# Design review: a minibinder for a Jannaschia UPF0301 protein

Target, UPF0301 protein BCF38_102472 from Jannaschia: MTRIETSLSPLAGRLLVAMPSVTERAFRKSVALICAHSESGAMGLLINRPATNMTLRRLLSEGGMPPPQVAIGVPIHAGGPADIERRFILHSEDYDLPAHTLKVCDGIWLTPHEDVLIDIGRGRGPAQAFIAMGYCGWGPGQLEEEIAGGAWLTSPATPDMVFDLPSEDRWPNSMERMGIAPSSLSILSGHA

Starting binder, 63 residues: MKLVLDIDIDPVPLPNGRTDYEASVDIKDDDGNVYRPSVRIPSPDDIQFVVYYAVEFYQSKRQ

Predicted structure:
Amino acid sequence: MTRIETSLSPLAGRLLVAMPSVTERAFRKSVALICAHSESGAMGLLINRPATNMTLRRLLSEGGMPPPQVAIGVPIHAGGPADIERRFILHSEDYDLPAHTLKVCDGIWLTPHEDVLIDIGRGRGPAQAFIAMGYCGWGPGQLEEEIAGGAWLTSPATPDMVFDLPSEDRWPNSMERMGIAPSSLSILSGHA
Amino acid sequence: MKLVLDIDIDPVPLPNGRTDYEASVDIKDDDGNVYRPSVRIPSPDDIQFVVYYAVEFYQSKRQ
Repeated sequence: MTRIETSLSPLAGRLLVAMPSVTERAFRKSVALICAHSESGAMGLLINRPATNMTLRRLLSEGGMPPPQVAIGVPIHAGGPADIERRFILHSEDYDLPAHTLKVCDGIWLTPHEDVLIDIGRGRGPAQAFIAMGYCGWGPGQLEEEIAGGAWLTSPATPDMVFDLPSEDRWPNSMERMGIAPSSLSILSGHA
Repeated sequence: MKLVLDIDIDPVPLPNGRTDYEASVDIKDDDGNVYRPSVRIPSPDDIQFVVYYAVEFYQSKRQ
């Protein structure tokens, strides 16, 4: 038995938006949905890293699951570098897999269980779905330090950002919604 | 809100000879509420993922 004591932190259900100062290729101009946040760390899913070589048929096959019975296009993204074989399905509120489905925020639910993929392939899935492979993890205090260092800003998550907006538009649109122009960032740097 | 997470991990033999693990978590908050979710993990070393899951489970239930 392992005992962990932790305190909730406030960023679950929010987007984490990379500032231009983030130059690491995996996170440059990235947008992540934070799903869990506490003193013990944070977990999030990138929402703008399409995996164009992956299909629902291939995911089902790799998981030993039945092939799809319907033609369906579901966005599939690299959710982050941790546990890339794990599947996380962000989805609309019309779908619930008892014991597994979790509410992240209004209009965005999460099922970290592959049975959702089977339901999608049979035409019984959620009305809107987004498949993430792997996740981003932050250790204790790490996300807080990165935010304090100016790497990320946060904004409320909205279903349109996850399900509707083209993935390449999510970062620029997040910057625009926060009222941040690239020239403003140059001016702030100059005052350090 | 503070949480105490008591994590027990038990092996689950699979028909194909592989072993999964069931992580059972007792979640206790400051108000005396107790929750007991579980999640399957492929390795007994995935404690950090179990913590993420337990925190997210708690937040989901308290909304």

The site consisted mostly of strands and their adjoining loops. The binder's first strand paired with the target's N-terminal stretch, from Thr2 to Leu8. Its helix lay across a surface running from the target's Arg86, Phe88 and Tyr135, past Ala36 and Met43, to Cys35 and Leu102.

All structures and changes in binding described here were computed, not measured. Each step was built on, and compared with, the best design up to that point, called the current lead.

## 1. N16D+P42R

Against the starting design, N16D+P42R was predicted to bind better and became the current lead. Binder loop position 16 had no stable target contact with either residue. Pro42 had grazed the target's Arg86, whereas Arg42 grazed its Glu85. A positive charge near that acid may have helped, but such faint contacts explained little.

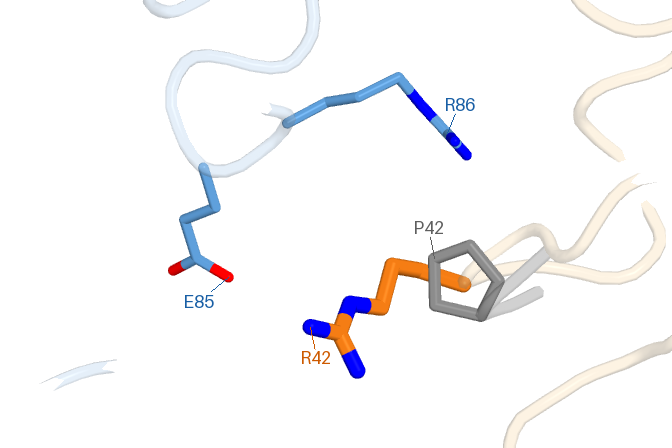
P42R near the target's Glu85 and Arg86, with the old side chain gray, the new one orange and target residues blue. The close-ups each come from a single predicted structure, whose polar contacts are dashed; only those that persist from model to model count as bonds in the text.

## 2. K2R+E56L

The computed verdict on K2R+E56L was a large gain, and both mutations were carried forward. On the binder's strand, Lys2 had only brushed the target's Thr6 and Ser7, while Arg2 formed salt bridges with Glu5 and Glu39 and a hydrogen bond to Ser7. On the helix, Leu56 lay against the target's Cys35 and Leu102, as Glu56 had. Removing a charge from that nonpolar patch plausibly helped, though the pairing left the credit unresolved.

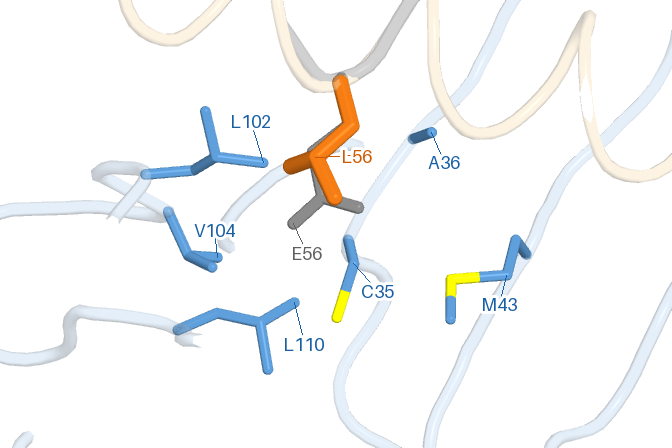
E56L among the target's Cys35, Ala36, Met43, Leu102, Val104 and Leu110.

## 3. R42K+R62K

R42K+R62K produced essentially unaltered binding in the model, so the current lead stood. The binder's Arg42, which in the current lead formed a salt bridge with the target's Glu85, gave way to a lysine with no lasting contact. Helix position 62 engaged the target in neither form. The bridge appeared dispensable.

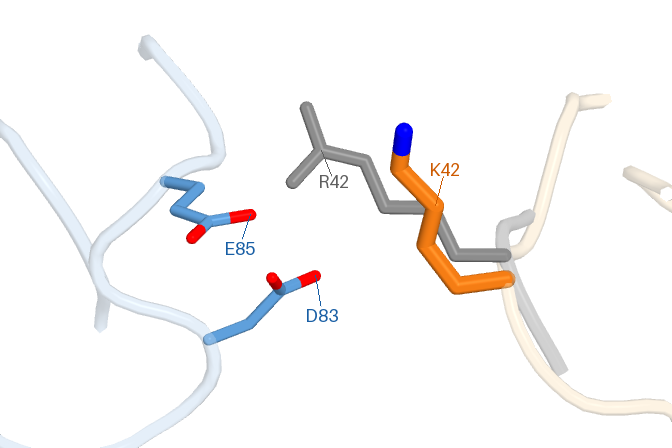
R42K beside the target's Asp83 and Glu85.

## 4. L3T+S60E

L3T+S60E sent predicted affinity sharply down and was dropped. The binder's Leu3 had paired backbones with the target's Thr6, and Ser60 had rested on Leu102 and Lys103, hydrogen-bonding to the latter's backbone. The variant could not be placed reliably. A larger, charged residue may have fitted poorly at position 60, but the strand mutation could also have been responsible.

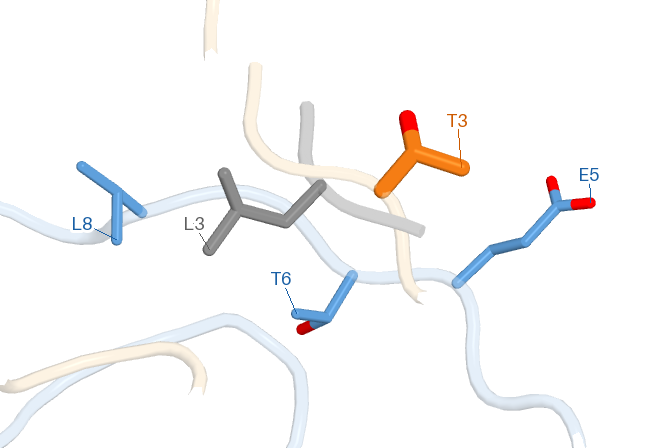
L3T near the target's Glu5, Thr6 and Leu8, with the variant laid onto the earlier design's pose.

## 5. V4T+D10E

Predicted affinity was about the same for V4T+D10E, which was not adopted. The binder's Val4 had touched the target's Arg3 and Glu5, and the similarly shaped Thr4 kept only Arg3. Position 10 stayed clear of the target. Packing of the binder's Leu5 and Val51 against the target's Ile4 also lapsed, at no evident cost.

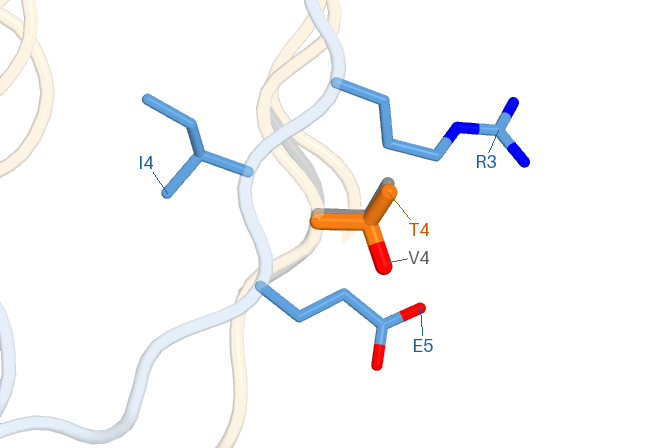
V4T alongside the target's Arg3, Ile4 and Glu5.

## 6. R2K+Y52L

Against the current lead, R2K+Y52L was modelled as roughly equivalent and was set aside. The binder's Lys2 gave up the arginine's salt bridges and hydrogen bond. Leu52 still covered the target's Gly41, Ala42 and Met43, but lost the tyrosine's reach to Tyr135, Gly137 and the Trp138 backbone. Nonpolar cover seemed sufficient there, and the tolerated return to lysine pointed to E56L as the likelier source of the gain in step 2.

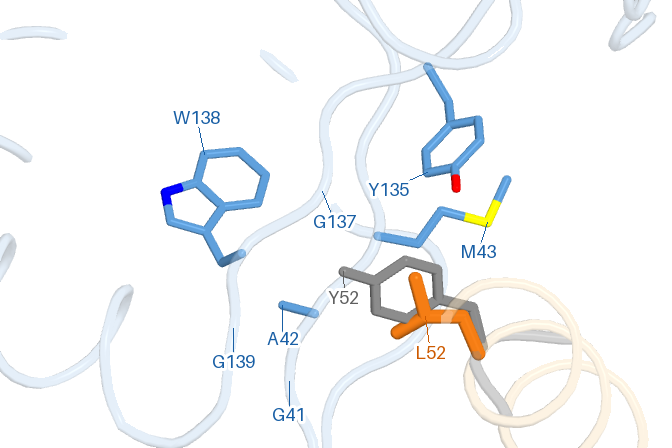
Y52L over the target's Gly41, Ala42, Met43, Tyr135, Gly137 and Trp138.

## 7. M1Q+R42Q

The predicted verdict on M1Q+R42Q was neutral, leaving the current lead in place. The binder's Gln1 preserved the methionine's packing and backbone hydrogen bond with the target's Leu8, as might be expected of another long, unbranched side chain. Gln42 only skimmed the target's Glu85, again suggesting that the salt bridge was optional.

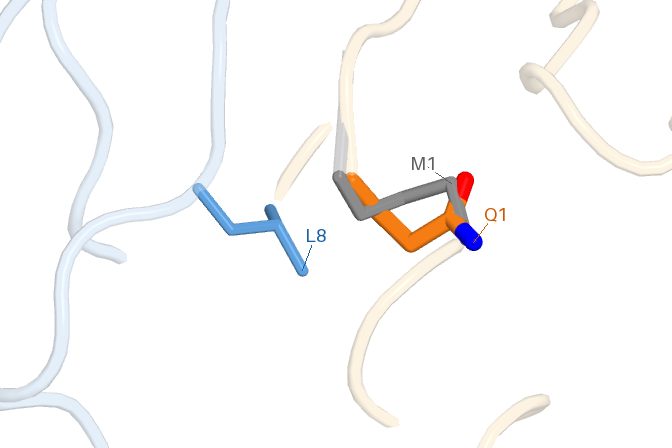
M1Q next to the target's Leu8.

## 8. D8W+S60W

D8W+S60W produced weaker predicted binding and was discarded. On the binder's strand, Trp8 settled against the target's Met1, which Asp8 had scarcely reached. Trp60 stayed on the target's Leu102 and Lys103 but lost the serine's hydrogen bond, and the binder's Gln63 lost its bonds to the Lys103 and Val104 backbone. A new bond from the binder's Tyr52 to the target's Ala42 backbone did not compensate. Bulk at position 60 may have disturbed the end of the helix.

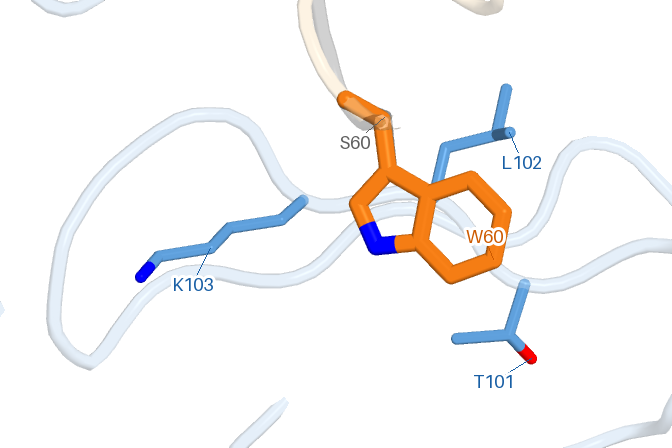
S60W beside the target's Thr101, Leu102 and Lys103.

## 9. R42A+F49I

Computed affinity went down with R42A+F49I, and the current lead was kept. The binder's Ala42 lost the bridge to the target's Glu85. On the helix, Phe49 had nestled against the target's Arg86, Phe88 and Tyr135, whereas Ile49 made only glancing contact with Asp83, Arg86 and Tyr135. Since the bridge had been expendable before, the missing ring was the likelier cause.

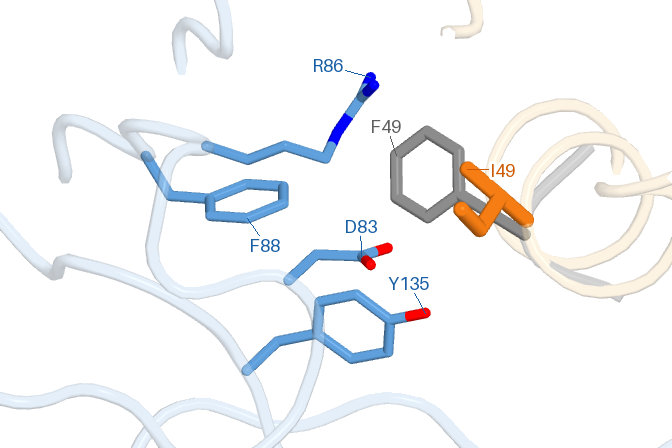
F49I facing the target's Asp83, Arg86, Phe88 and Tyr135.

## 10. L56A+F57Y

Modelled affinity was effectively unaltered by L56A+F57Y, so neither mutation was retained. The binder's Ala56 just reached the target's Cys35, Ala36 and Leu102, while Tyr57 leaned on Leu102 as the phenylalanine had. If position 56 drove the earlier gain, shedding the glutamate probably mattered more than adding leucine's bulk.

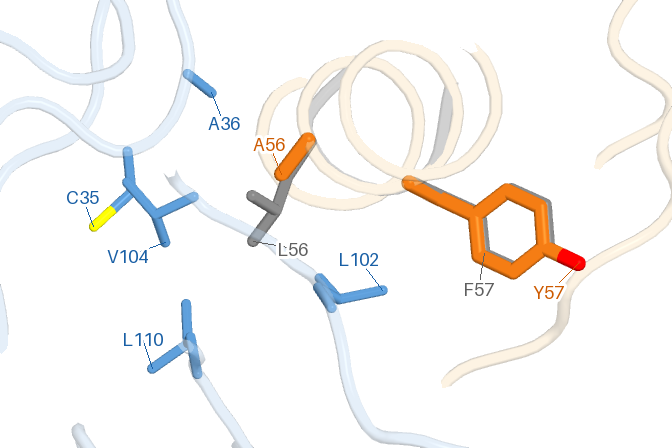
L56A+F57Y near the target's Cys35, Ala36, Leu102, Val104 and Leu110.

## 11. F49D+V55N

Against the current lead, F49D+V55N was predicted to bind far worse and was rejected. No dependable pose emerged. The binder's Phe49 had occupied the target's Arg86, Phe88 and Tyr135 patch, and Val55 had sat on Ala36 and Ser38. Polar groups are costly to bury, which could have counted against either mutation.

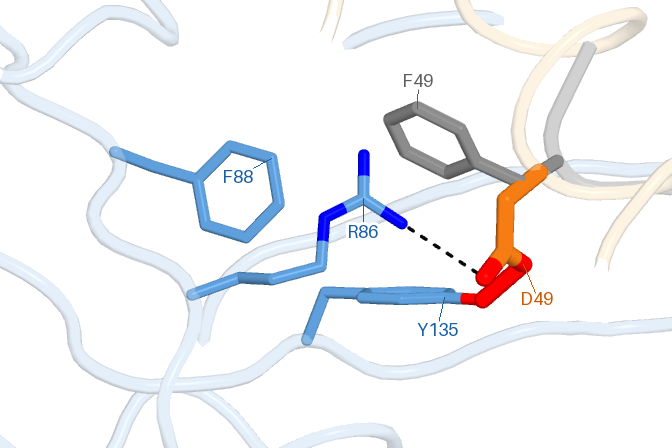
F49D with the target's Arg86, Phe88 and Tyr135.

## 12. Q48P+V51T

The modelled verdict on Q48P+V51T was neutral, and the current lead stayed. The binder's Pro48 gave up the glutamine's hydrogen bond to the target's Ser40 backbone, while Thr51 took over the valine's contact with the target's Ile4. Proline is often tolerated near the start of a helix, and threonine preserves valine's shape, which may explain the indifference.

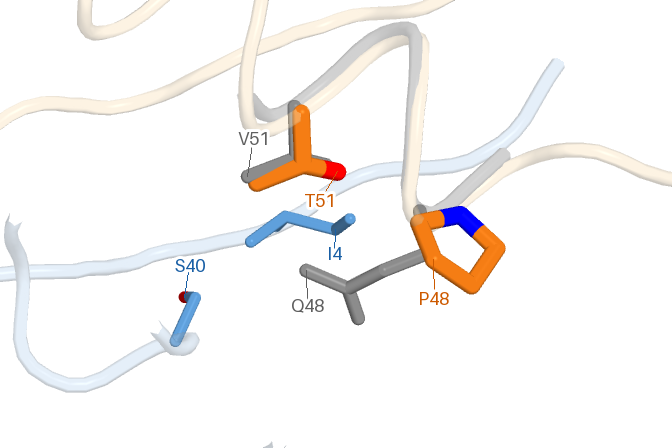
V51T and Q48P near the target's Ile4 and Ser40.

## 13. D6G+F57Y

D6G+F57Y left predicted binding much as it was and went no further. The binder's Asp6 had touched the target's Met1 and formed a salt bridge with Arg3, whereas Gly6 merely brushed Thr2. Tyr57 again rested on the target's Leu102. This salt bridge, too, seemed to contribute little.

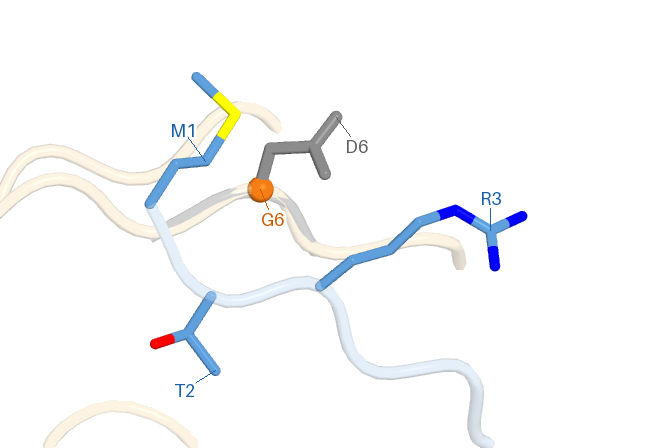
D6G opposite the target's Met1, Thr2 and Arg3.

## 14. I7T+F49Q

Expected affinity dropped steeply with I7T+F49Q, which was not kept. The binder's Thr7 held its backbone bond to the target's Thr2 but lost the isoleucine's packing there. Gln49 exchanged aromatic packing for hydrogen bonds to the target's Asp83, Arg86 and Tyr135. Those bonds apparently could not replace the ring, although the strand mutation may have shared the blame.

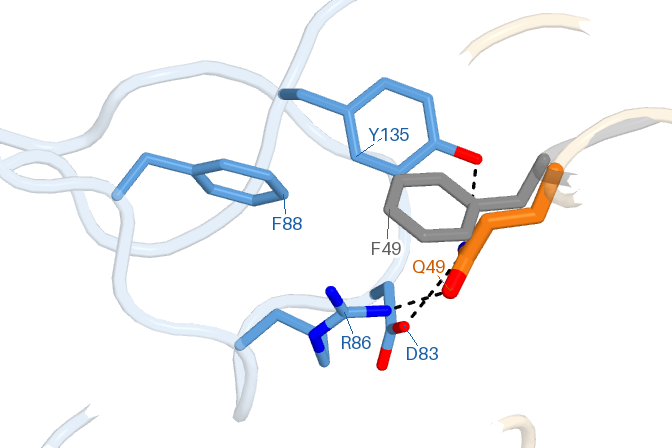
F49Q among the target's Asp83, Arg86, Phe88 and Tyr135.

## 15. R2E+S60R

Predicted affinity was severely compromised by R2E+S60R, so the current lead remained. The binder's Glu2 touched the target's Ser7 but lost the bridges to Glu5 and Glu39, whose charge it now shared. The pose shifted, and Arg60 left the target's Leu102 and Lys103 for a salt bridge with Asp96, packing against Pro98 and a bond to the Thr101 backbone. Repulsion at position 2, crowding at position 60, or both could have displaced the binder.

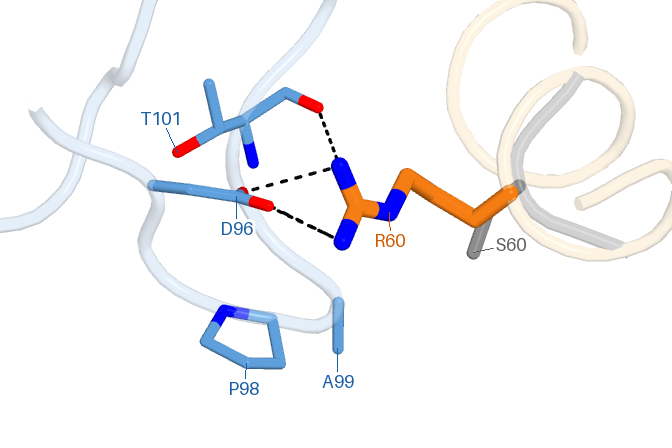
S60R near the target's Asp96, Pro98, Ala99 and Thr101, with the old binder laid onto the new pose.

## 16. R42N+F49A

Against the current lead, R42N+F49A was computed to bind worse and was left behind. The binder's Asn42 traded the bridge with the target's Glu85 for a faint contact with Asp83. Ala49 retained only a light touch on the target's Tyr135. As in step 9, vacating the aromatic patch was the more plausible cause.

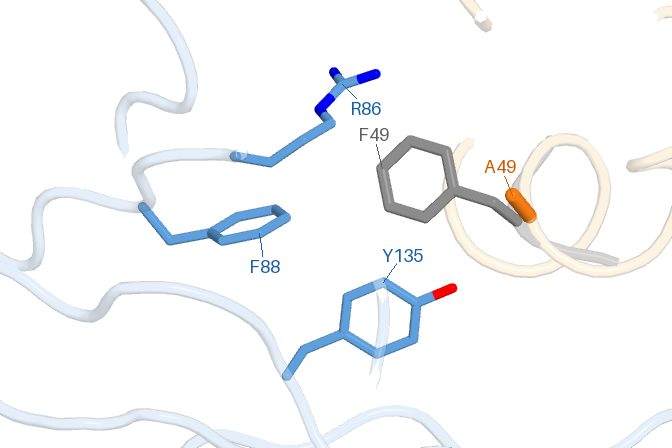
F49A opposite the target's Arg86, Phe88 and Tyr135.

## 17. L5S+V55L

The predicted verdict on L5S+V55L was a heavy loss, and the pair was dropped. The model offered no trustworthy placement. The binder's Leu5 had met the target's Ile4 through both backbone and side chain, and Val55 had fitted against Ala36 and Ser38. Serine may have weakened the strand, or leucine may have overfilled the valine's space.

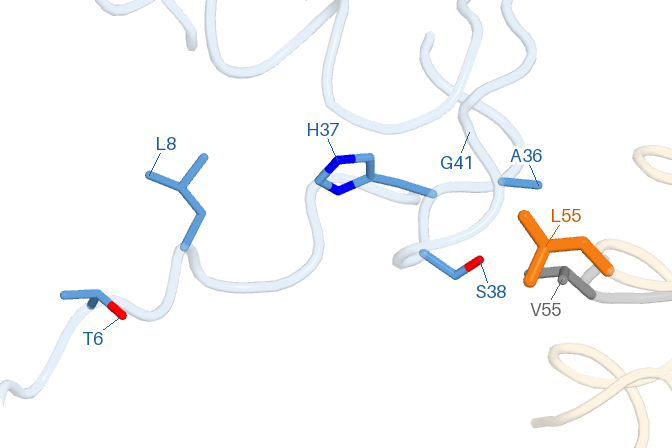
V55L near the target's Thr6, Leu8, Ala36, His37, Ser38 and Gly41.

## 18. V4M+Q48N

V4M+Q48N produced no appreciable change in modelled binding and was not adopted. The binder's Met4 lay along the target's Arg3 and Glu5, as the valine had. The shorter Asn48 lost the bond to the target's Ser40 backbone. Together with steps 5 and 12, this suggested that both positions were permissive.

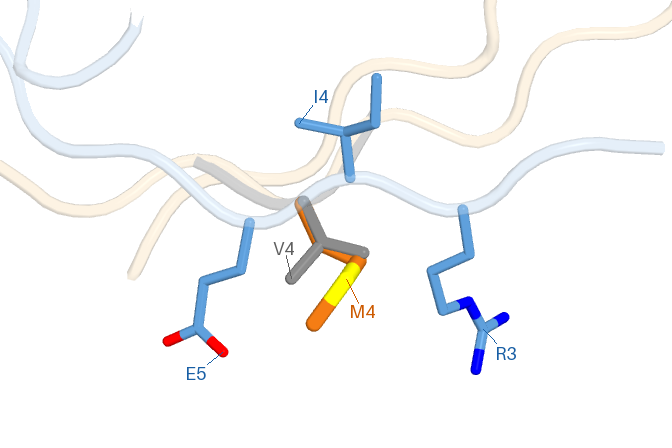
V4M alongside the target's Arg3, Ile4 and Glu5.

## The resulting design

The best design came from step 2 and carried K2R+N16D+P42R+E56L. It was predicted to bind far better than the start, with a confidently modelled interface.

Final sequence: MRLVLDIDIDPVPLPDGRTDYEASVDIKDDDGNVYRPSVRIRSPDDIQFVVYYAVLFYQSKRQ

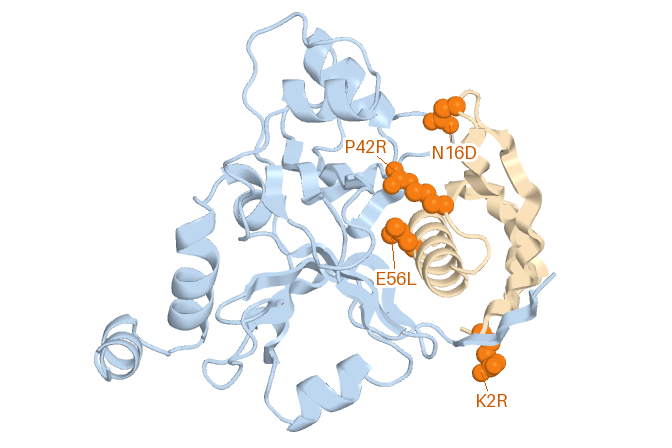
The whole final complex, with the target pale blue, the binder pale orange and side chains that differ from the start as orange spheres.

## What the predictions favored

The predictions favored a strand paired with the target's N-terminus and a helix presenting largely nonpolar side chains. Because mutations came in pairs, the preferences at single positions remained inferences.

On the binder's helix, the best-supported choice was phenylalanine at 49, against the target's Arg86, Phe88 and Tyr135. Every variant replacing it fared worse, and those with polar replacements far worse. Position 56 suited an uncharged, nonpolar residue, leucine or alanine, over the target's Cys35 and Leu102. Val55 and the small Ser60 were best preserved, since each variant changing either lost ground, including those with bulk or charge at 60. Position 52 accepted tyrosine or leucine, and 57 phenylalanine or tyrosine.

On the binder's strand, the predictions favored keeping hydrophobic Leu3, Leu5 and Ile7, whose polar replacements appeared only in much poorer variants. Arginine or lysine suited position 2, and an acid was best avoided so near the target's Glu5 and Glu39. Binder positions 1, 4, 6, 42, 48 and 51 tolerated change. Overall, peripheral salt bridges and hydrogen bonds could often be given up, and new ones did not rescue variants that had lost close packing.